The target was a DeoR family transcriptional regulator from Burkholderiales.

Target sequence: MRTRSAALAVNERQRKILERLMEAGDGGFLGGMTADKYSKITGASKATATRDLADLLQKDLLLVEGVGKATRYVVNVAGWNGTPG

Starting nanobody, numbered sequentially along the chain: EVQLLESGGGLVQAGDSLRLSCAASGRTSRILKTGWFRQAPGKEREFVAAIKVIDGGTYYADSVKGRFTISRDNAKNTVYLQMNSLKPEDTAIYYCAAKVLRIDPETNFVELLDYWGQGTQVTVSS

The two are predicted to dock like this:
Amino acid sequence: MRTRSAALAVNERQRKILERLMEAGDGGFLGGMTADKYSKITGASKATATRDLADLLQKDLLLVEGVGKATRYVVNVAGWNGTPG
Amino acid sequence: EVQLLESGGGLVQAGDSLRLSCAASGRTSRILKTGWFRQAPGKEREFVAAIKVIDGGTYYADSVKGRFTISRDNAKNTVYLQMNSLKPEDTAIYYCAAKVLRIDPETNFVELLDYWGQGTQVTVSS
Repeated sequence: MRTRSAALAVNERQRKILERLMEAGDGGFLGGMTADKYSKITGASKATATRDLADLLQKDLLLVEGVGKATRYVVNVAGWNGTPG
Repeated sequence: EVQLLESGGGLVQAGDSLRLSCAASGRTSRILKTGWFRQAPGKEREFVAAIKVIDGGTYYADSVKGRFTISRDNAKNTVYLQMNSLKPEDTAIYYCAAKVLRIDPETNFVELLDYWGQGTQVTVSS
């Protein structure tokens, strides 16, 4: 039995980043993603990295953790619809 | 694609314990979290417990908190629900669920999908 959400389009840089975030073993998302790391991995400018990450946030594919310089992006694992909070 | 197989259900008496298992197979590296839901006859499916892959964080429905424990064996891709102090009200079909990130490299579409097992019956008699 399966239930699915609506599919969302991303660009190739964003796909690569999502795949990298998923490759980190059983722990998943150690260290999280930053704009600098995104830029290094994709070859994009920092401005492009920031826009790409903001787009992933808007699509609810990523969440932000930390504040200021400790800001990191992780894959969104928020609960099922109606999950007690 | 992910497949989930529940086991461990059965008939027990009030006050007994039971442990359910959920074995995941397929592209298990894409699983973000695993949880348990239950459905009693004539009722809507309700959330029971969940565990996140990334940090092992757990949360529980109020009705089971303190009695049920969810845990995960990363090496076996298996999640457990230890159910203690069972009550007749816990009688239901218990379903394992996994929230999975699916990435399509040809279309660059991304989905968050819920996969569900077939369910295992738990019956608690008084």

All structures and binding outcomes described here were computed, not measured.

The first mutant carried Asn108Ile in the nanobody's CDR3. The asparagine had made a backbone hydrogen bond with target Val10, touched Glu12 and hydrogen-bonded to Arg15. Predicted binding was weaker than for the parent, the best design so far. The mutant could not be placed confidently, but losing a polar partner for Arg15 was a plausible cause.

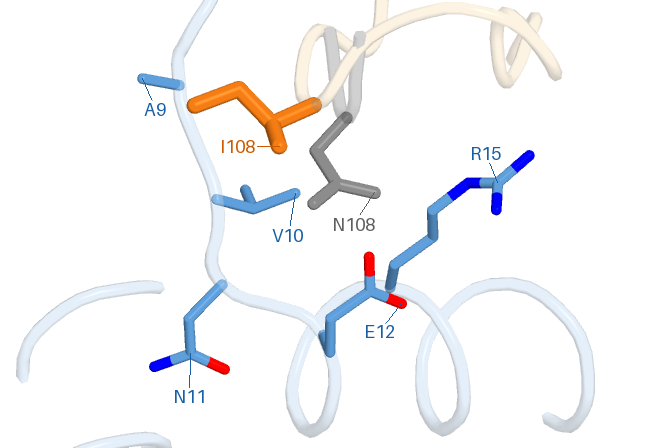
Asn108Ile, with the old side chain in gray, the new one in orange, and target residues including Val10, Glu12 and Arg15 in blue. These views use one predicted model apiece and draw its polar contacts as dashes; the text follows the consensus of the predictions, so the two can differ.

Leu32Gln, Val110Phe and Leu113Gln came together. In CDR1, Leu32 had rested against target Met22, Val75 and Val77. In CDR3, Val110 had nestled among target Val10, Leu18 and Leu61, and Leu113 had met target Arg4. The mutant ranked lower and gave no reliable model. A polar amide on one hydrophobic patch, or a bulky ring on the other, could have been responsible.

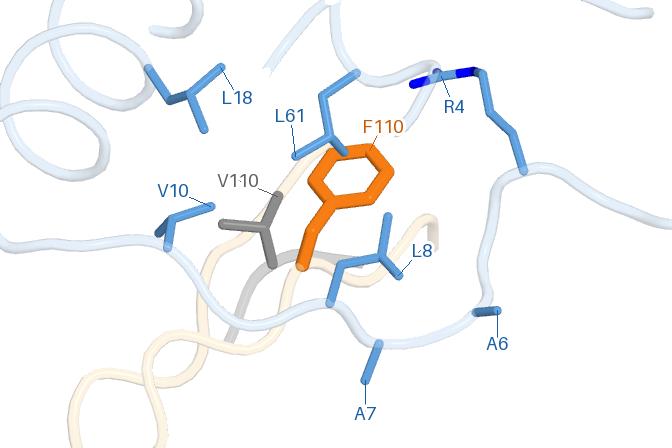
Val110Phe with target Leu8, Val10, Leu18 and Leu61.

Glu111Ala shortened a CDR3 residue that lay against target Ala7. The calculation favored this mutant, which became the parent. The alanine only grazed Ala7, and binder Tyr59 lost its contact with target Thr83, so added contacts did not explain the gain. Removing a charge beside a small nonpolar residue may have lowered the cost of shedding water.

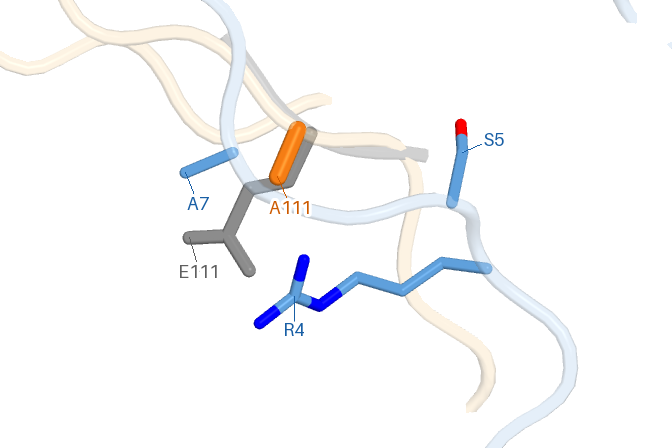
Glu111Ala with target Arg4, Ser5 and Ala7.

Leu101Arg, Asp104Leu and Asp114Glu all altered CDR3, where Leu101 had contacted target Met22, Asp104 had skimmed target Arg15, and Asp114 had leaned on target Trp80. This mutant ranked far lower. Its binding geometry was uncertain, though putting a charge against hydrophobic Met22 was one likely liability.

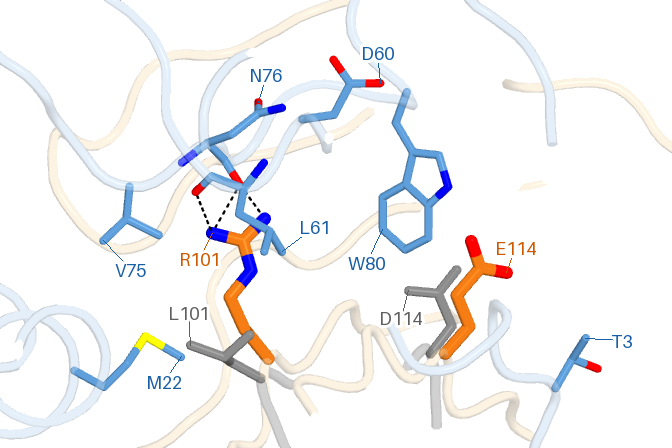
Leu101Arg and Asp114Glu with target Met22, Leu61, Val75 and Trp80.

Arg30Asn replaced a CDR1 arginine in faint contact with target Glu19 and Met22. Predicted binding was essentially unchanged, and the parent stayed. The asparagine still brushed Met22, suggesting that the positive charge near Glu19 had contributed little.

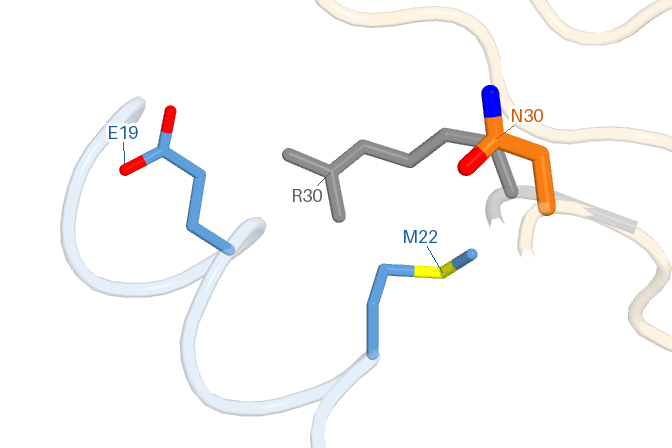
Arg30Asn with target Glu19 and Met22.

Leu112Ile moved the branch point of a CDR3 side chain that touched target Leu61 and Asn76. The mutant ranked level with the parent and was not kept. Isoleucine made only glancing contacts with target Arg4, Ser5 and Asn76, but new contacts elsewhere, including binder Arg30 against target Met22, may have compensated.

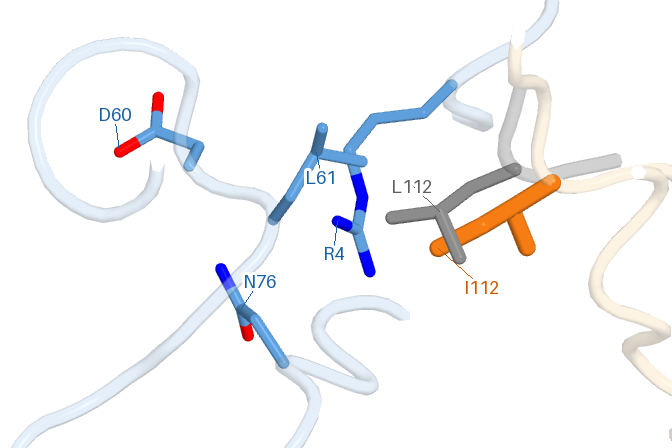
Leu112Ile with target Arg4, Leu61 and Asn76.

Lys33Tyr was paired with Val110Ile. Lys33 in CDR1 had hydrogen-bonded to the backbone of target Val77 and lain against Trp80, while Val110 had paired its backbone with target Leu8 beside the Val10, Leu18 and Leu61 patch. The calculation strongly disfavored the pair and yielded no trustworthy complex. Either larger side chain might have crowded a close fit.

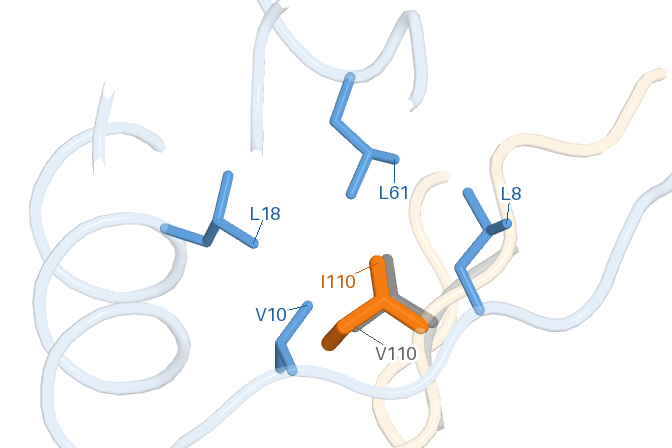
Val110Ile with target Leu8, Val10, Leu18 and Leu61.

Next came Ala97Val and Ile103Lys in CDR3. Ala97 had adjoined target Trp80, and Ile103 had lain along a target helix at Arg15, Leu18 and Glu19. Predicted binding was much weaker, with no dependable structure to inspect. Valine may have crowded the tryptophan, or lysine may have been poorly suited to nonpolar Leu18 and positively charged Arg15.

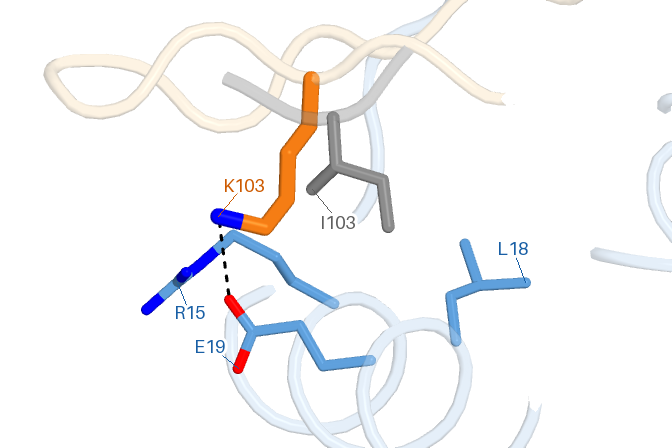
Ile103Lys with target Arg15, Leu18 and Glu19.

Lys33Glu and Phe109Glu introduced two acids, one where the lysine met target Val77 and Trp80, the other where a CDR3 ring covered target Ala7 and Ala9. The ranking hardly moved, so the parent was retained. Glu33 kept both neighbors without the hydrogen bond, and Glu109 kept only Ala7. New contacts from binder Ala50 and Tyr59 to target Trp80 may have offset those losses.

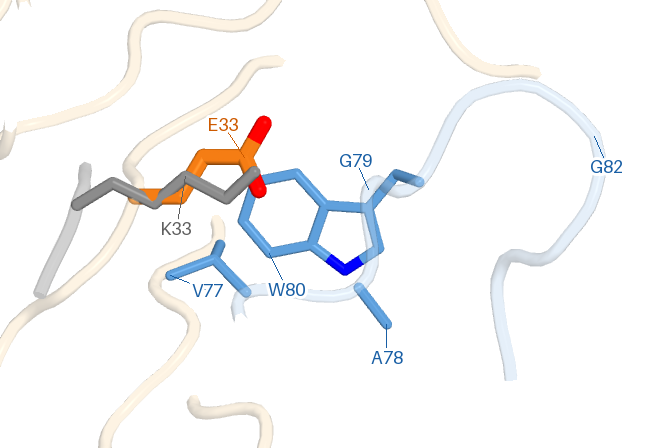
Lys33Glu with target Val77, Gly79 and Trp80.

Asp114Val removed the CDR3 charge beside target Trp80. The calculation showed no real preference, and the parent stood. Valine maintained the contact, while binder Lys99 gained a hydrogen bond to the backbone of target Ala78. The acid therefore appeared dispensable.

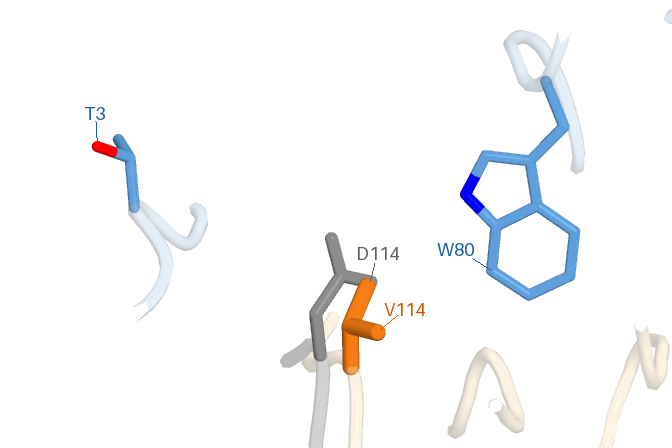
Asp114Val with target Thr3 and Trp80.

Phe109Leu and Leu113Lys changed the ring over target Ala7 and Ala9 and a leucine that by then scarcely reached target Arg2. This mutant ranked higher, and both mutations were carried forward. Leu109 retained Ala9, while Lys113 lightly touched target Ser5. A smaller hydrophobe may have sufficed at 109, and lysine may have suited a mostly exposed site, but their effects were not separated.

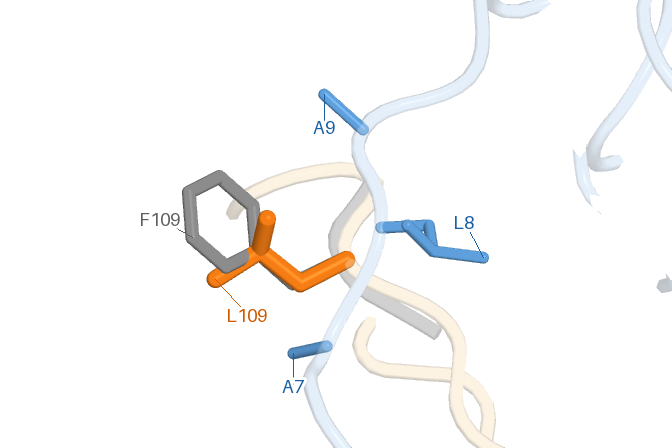
Phe109Leu with target Ala7, Leu8 and Ala9.

Ile54Trp and Leu101Tyr put aromatic rings at a CDR2 position grazing target Phe29 and Leu30 and at the CDR3 position against target Met22. Predicted binding weakened. Trp54 reached target Gly27, Gly28 and Val77, while Tyr101 touched target Met22 and Val75 and hydrogen-bonded to the Leu61 backbone. However, binder Leu32 lost target Val75 and binder Leu112 lost target Asn76, so the rings may have disturbed existing packing.

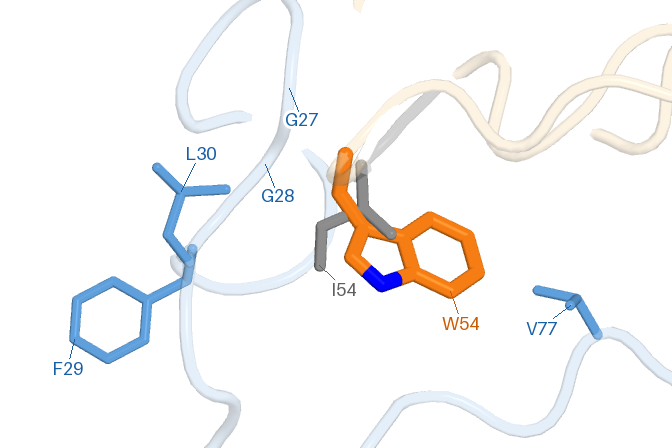
Ile54Trp with target Gly27, Gly28, Phe29 and Val77.

Lys99Arg and Leu112Glu followed in CDR3. Lys99 had touched target Val77 and hydrogen-bonded to the Gly79 backbone; Leu112 had contacted target Leu61 and Asn76 and bonded through its backbone to Ser5. The pair was disfavored by the calculation. The binder shifted, with Arg99 against target Trp80 and Glu112 only skimming the target's N-terminal segment. Binder Leu32 and Val110 also lost target Val75 and Leu18, respectively. An acid's poor match to Leu61 may have driven the rearrangement.

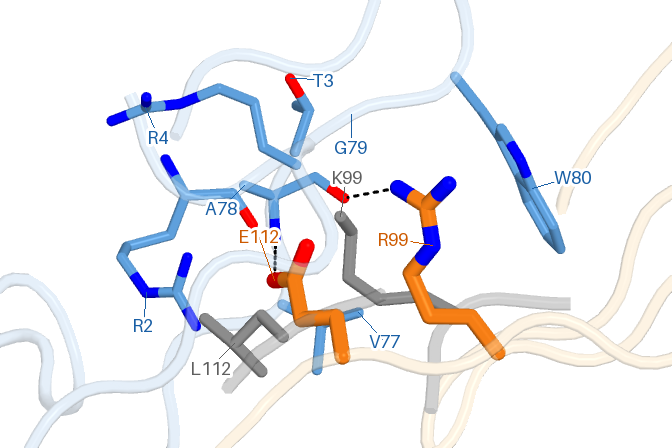
Leu112Glu and Lys99Arg with target Arg2, Arg4, Val77 and Trp80.

Thr34Asn exchanged polar side chains at a CDR1 site on the fringe of target Trp80. It ranked about the same and was set aside. Asparagine's contact was equally marginal, which probably explained the indifference.

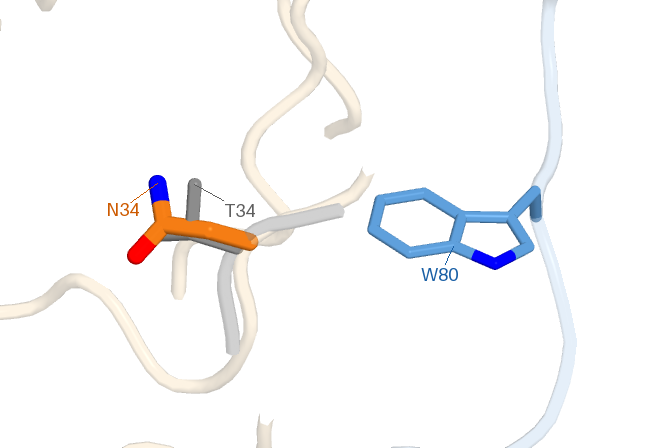
Thr34Asn with target Trp80.

Lys52Thr, Lys99Met and Leu112Ile were then combined. Lys52 in CDR2 had just reached target Val77, Lys99 had engaged target Val77 and Gly79, and Leu112 had met target Ser5, Leu61 and Asn76. Predicted binding was stronger, making this the new parent. Thr52 had no consistent contact, Met99 lay against target Val77 and Trp80, and Ile112 kept Leu61. Binder Phe47 and Ala50 gained contacts along target Trp80 to Gly82, although binder Asp114 lost Asn81. Closer packing around this target loop may have helped, but no single mutation could be credited.

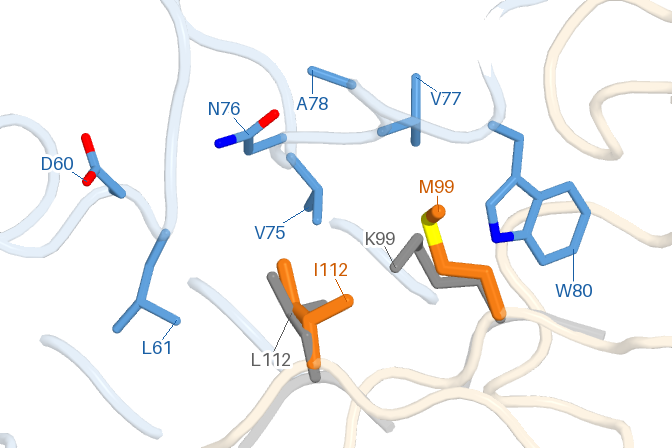
Lys99Met and Leu112Ile with target Leu61, Asn76, Val77 and Trp80.

Ile54Val, Met99Trp and Ala111Gln altered residues that had contacted, in turn, target Phe29, the Val77 and Trp80 pair, and Ala7. The mutant ranked lower. Val54 left Phe29, Trp99 spread across target Val77 to Trp80, and Gln111 added a hydrogen bond to the target Ser5 backbone. Binder Asp114 lost its hold on Trp80, perhaps displaced by the large ring, and such losses apparently outweighed the additions.

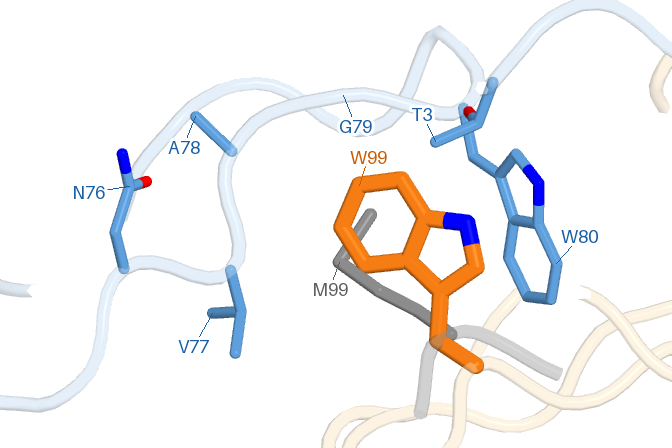
Met99Trp with target Val77, Ala78, Gly79 and Trp80.

Thr34Asn returned alongside Met99Lys, changing a threonine at the edge of target Trp80 and the methionine against Val77 and Trp80. Predicted binding was comparable, and the parent remained. Asn34 stayed peripheral. Lys99 kept both contacts and hydrogen-bonded to the target Gly79 backbone, but approached the like charge of target Arg4, while the recent gains at binder Phe47 and Ala50 disappeared. With new contacts to target Pro84, these effects may have balanced, suggesting that methionine was not essential.

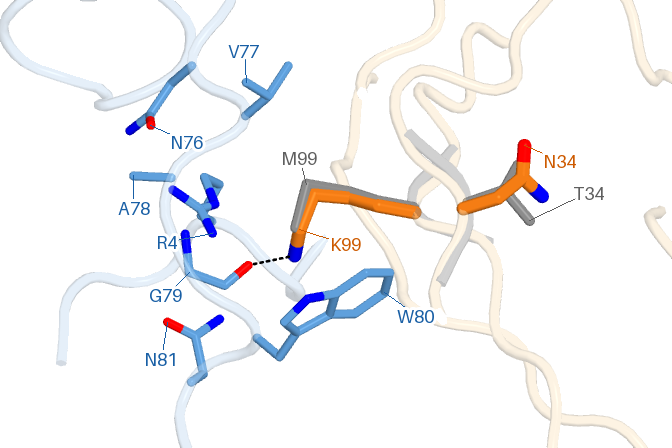
Met99Lys and Thr34Asn with target Arg4, Val77, Gly79 and Trp80.

Another mutant combined Leu32Ser, Tyr59Ser and Asp114Leu. Leu32 had covered target Met22, Val75 and Val77, Tyr59 in CDR2 had lain along target Gly82 to Pro84, and Asp114 had hydrogen-bonded to target Trp80. It ranked far below the parent and could not be modelled reliably. The small, polar serines probably gave up too much packing surface, although Leu114 could also have contributed.

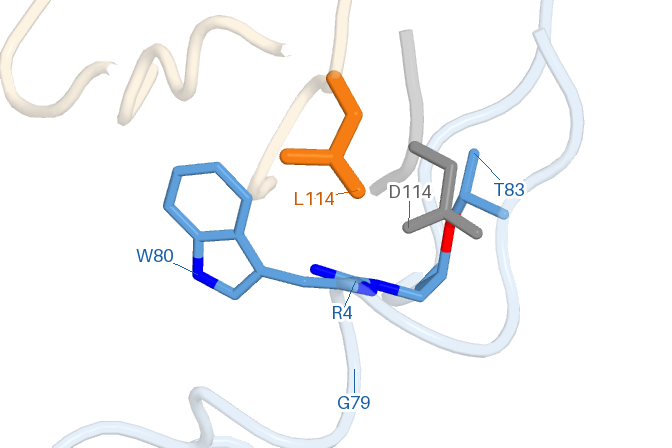
Asp114Leu with target Arg4, Gly79, Trp80 and Thr83.

Gly35Ile, Tyr59Gln and Val110Ile changed a CDR1 glycine just within reach of target Trp80, the tyrosine along target Gly82 to Pro84, and the valine among target Val10, Leu18 and Leu61. The calculation heavily disfavored this mutant, leaving its placement unresolved. Added bulk at 35 or 110, or loss of the ring at 59, could each have been the cause.

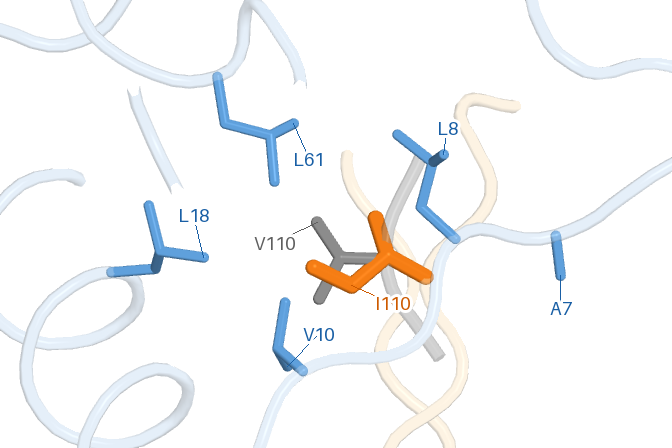
Val110Ile with target Ala7, Leu8, Val10, Leu18 and Leu61.

The best design overall carried Lys52Thr, Lys99Met, Phe109Leu, Glu111Ala, Leu112Ile and Leu113Lys. It ranked far higher than the starting nanobody, and its interface was predicted with moderate confidence.

Final sequence: EVQLLESGGGLVQAGDSLRLSCAASGRTSRILKTGWFRQAPGKEREFVAAITVIDGGTYYADSVKGRFTISRDNAKNTVYLQMNSLKPEDTAIYYCAAMVLRIDPETNLVAIKDYWGQGTQVTVSS

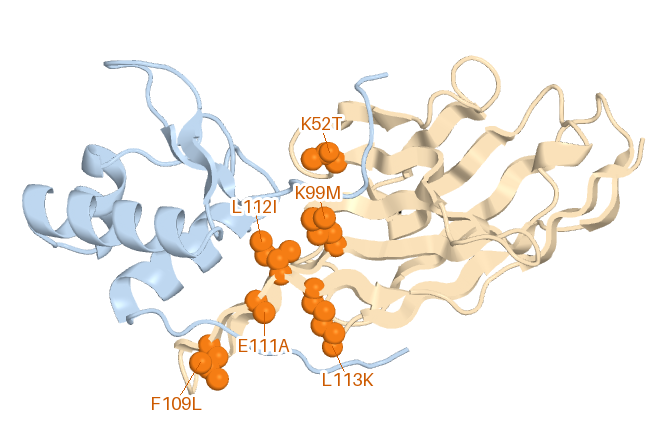
The final complex, with the target in pale blue, the binder in pale orange and side chains that differ from the start as orange spheres.

Taken together, the predictions favored a binder whose CDR3 backbone paired with target Leu8 and Val10, with Asn108 offering a polar partner to target Arg15. Aliphatic side chains covered the target's hydrophobic patches: binder Leu32 and Leu101 at Met22, Ile103 and Val110 at Leu18, and leucine or isoleucine at 112 near Leu61. Target Trp80 was surrounded by the binder's aromatic Phe37 and Phe47, small Ala50 and Ala97, and long, flexible residues at 33 and 99, while binder Tyr59 lay along the adjoining tail. Alanine was favored over glutamate at binder position 111, and positions 30, 34, 109 and 114 tolerated some variety.

The calculation disfavored isoleucine at binder position 108, along with mutants that put polar or charged residues at 32, 101, 103 or 112, removed the ring at 59, or enlarged 35, 97 or 110. Apart from 108, those warnings came from combined mutations and so remained tentative. Mutants with large rings at 54, 99 or 101 also ranked lower despite making new contacts, so the predictions favored preserving the existing fit over adding bulk.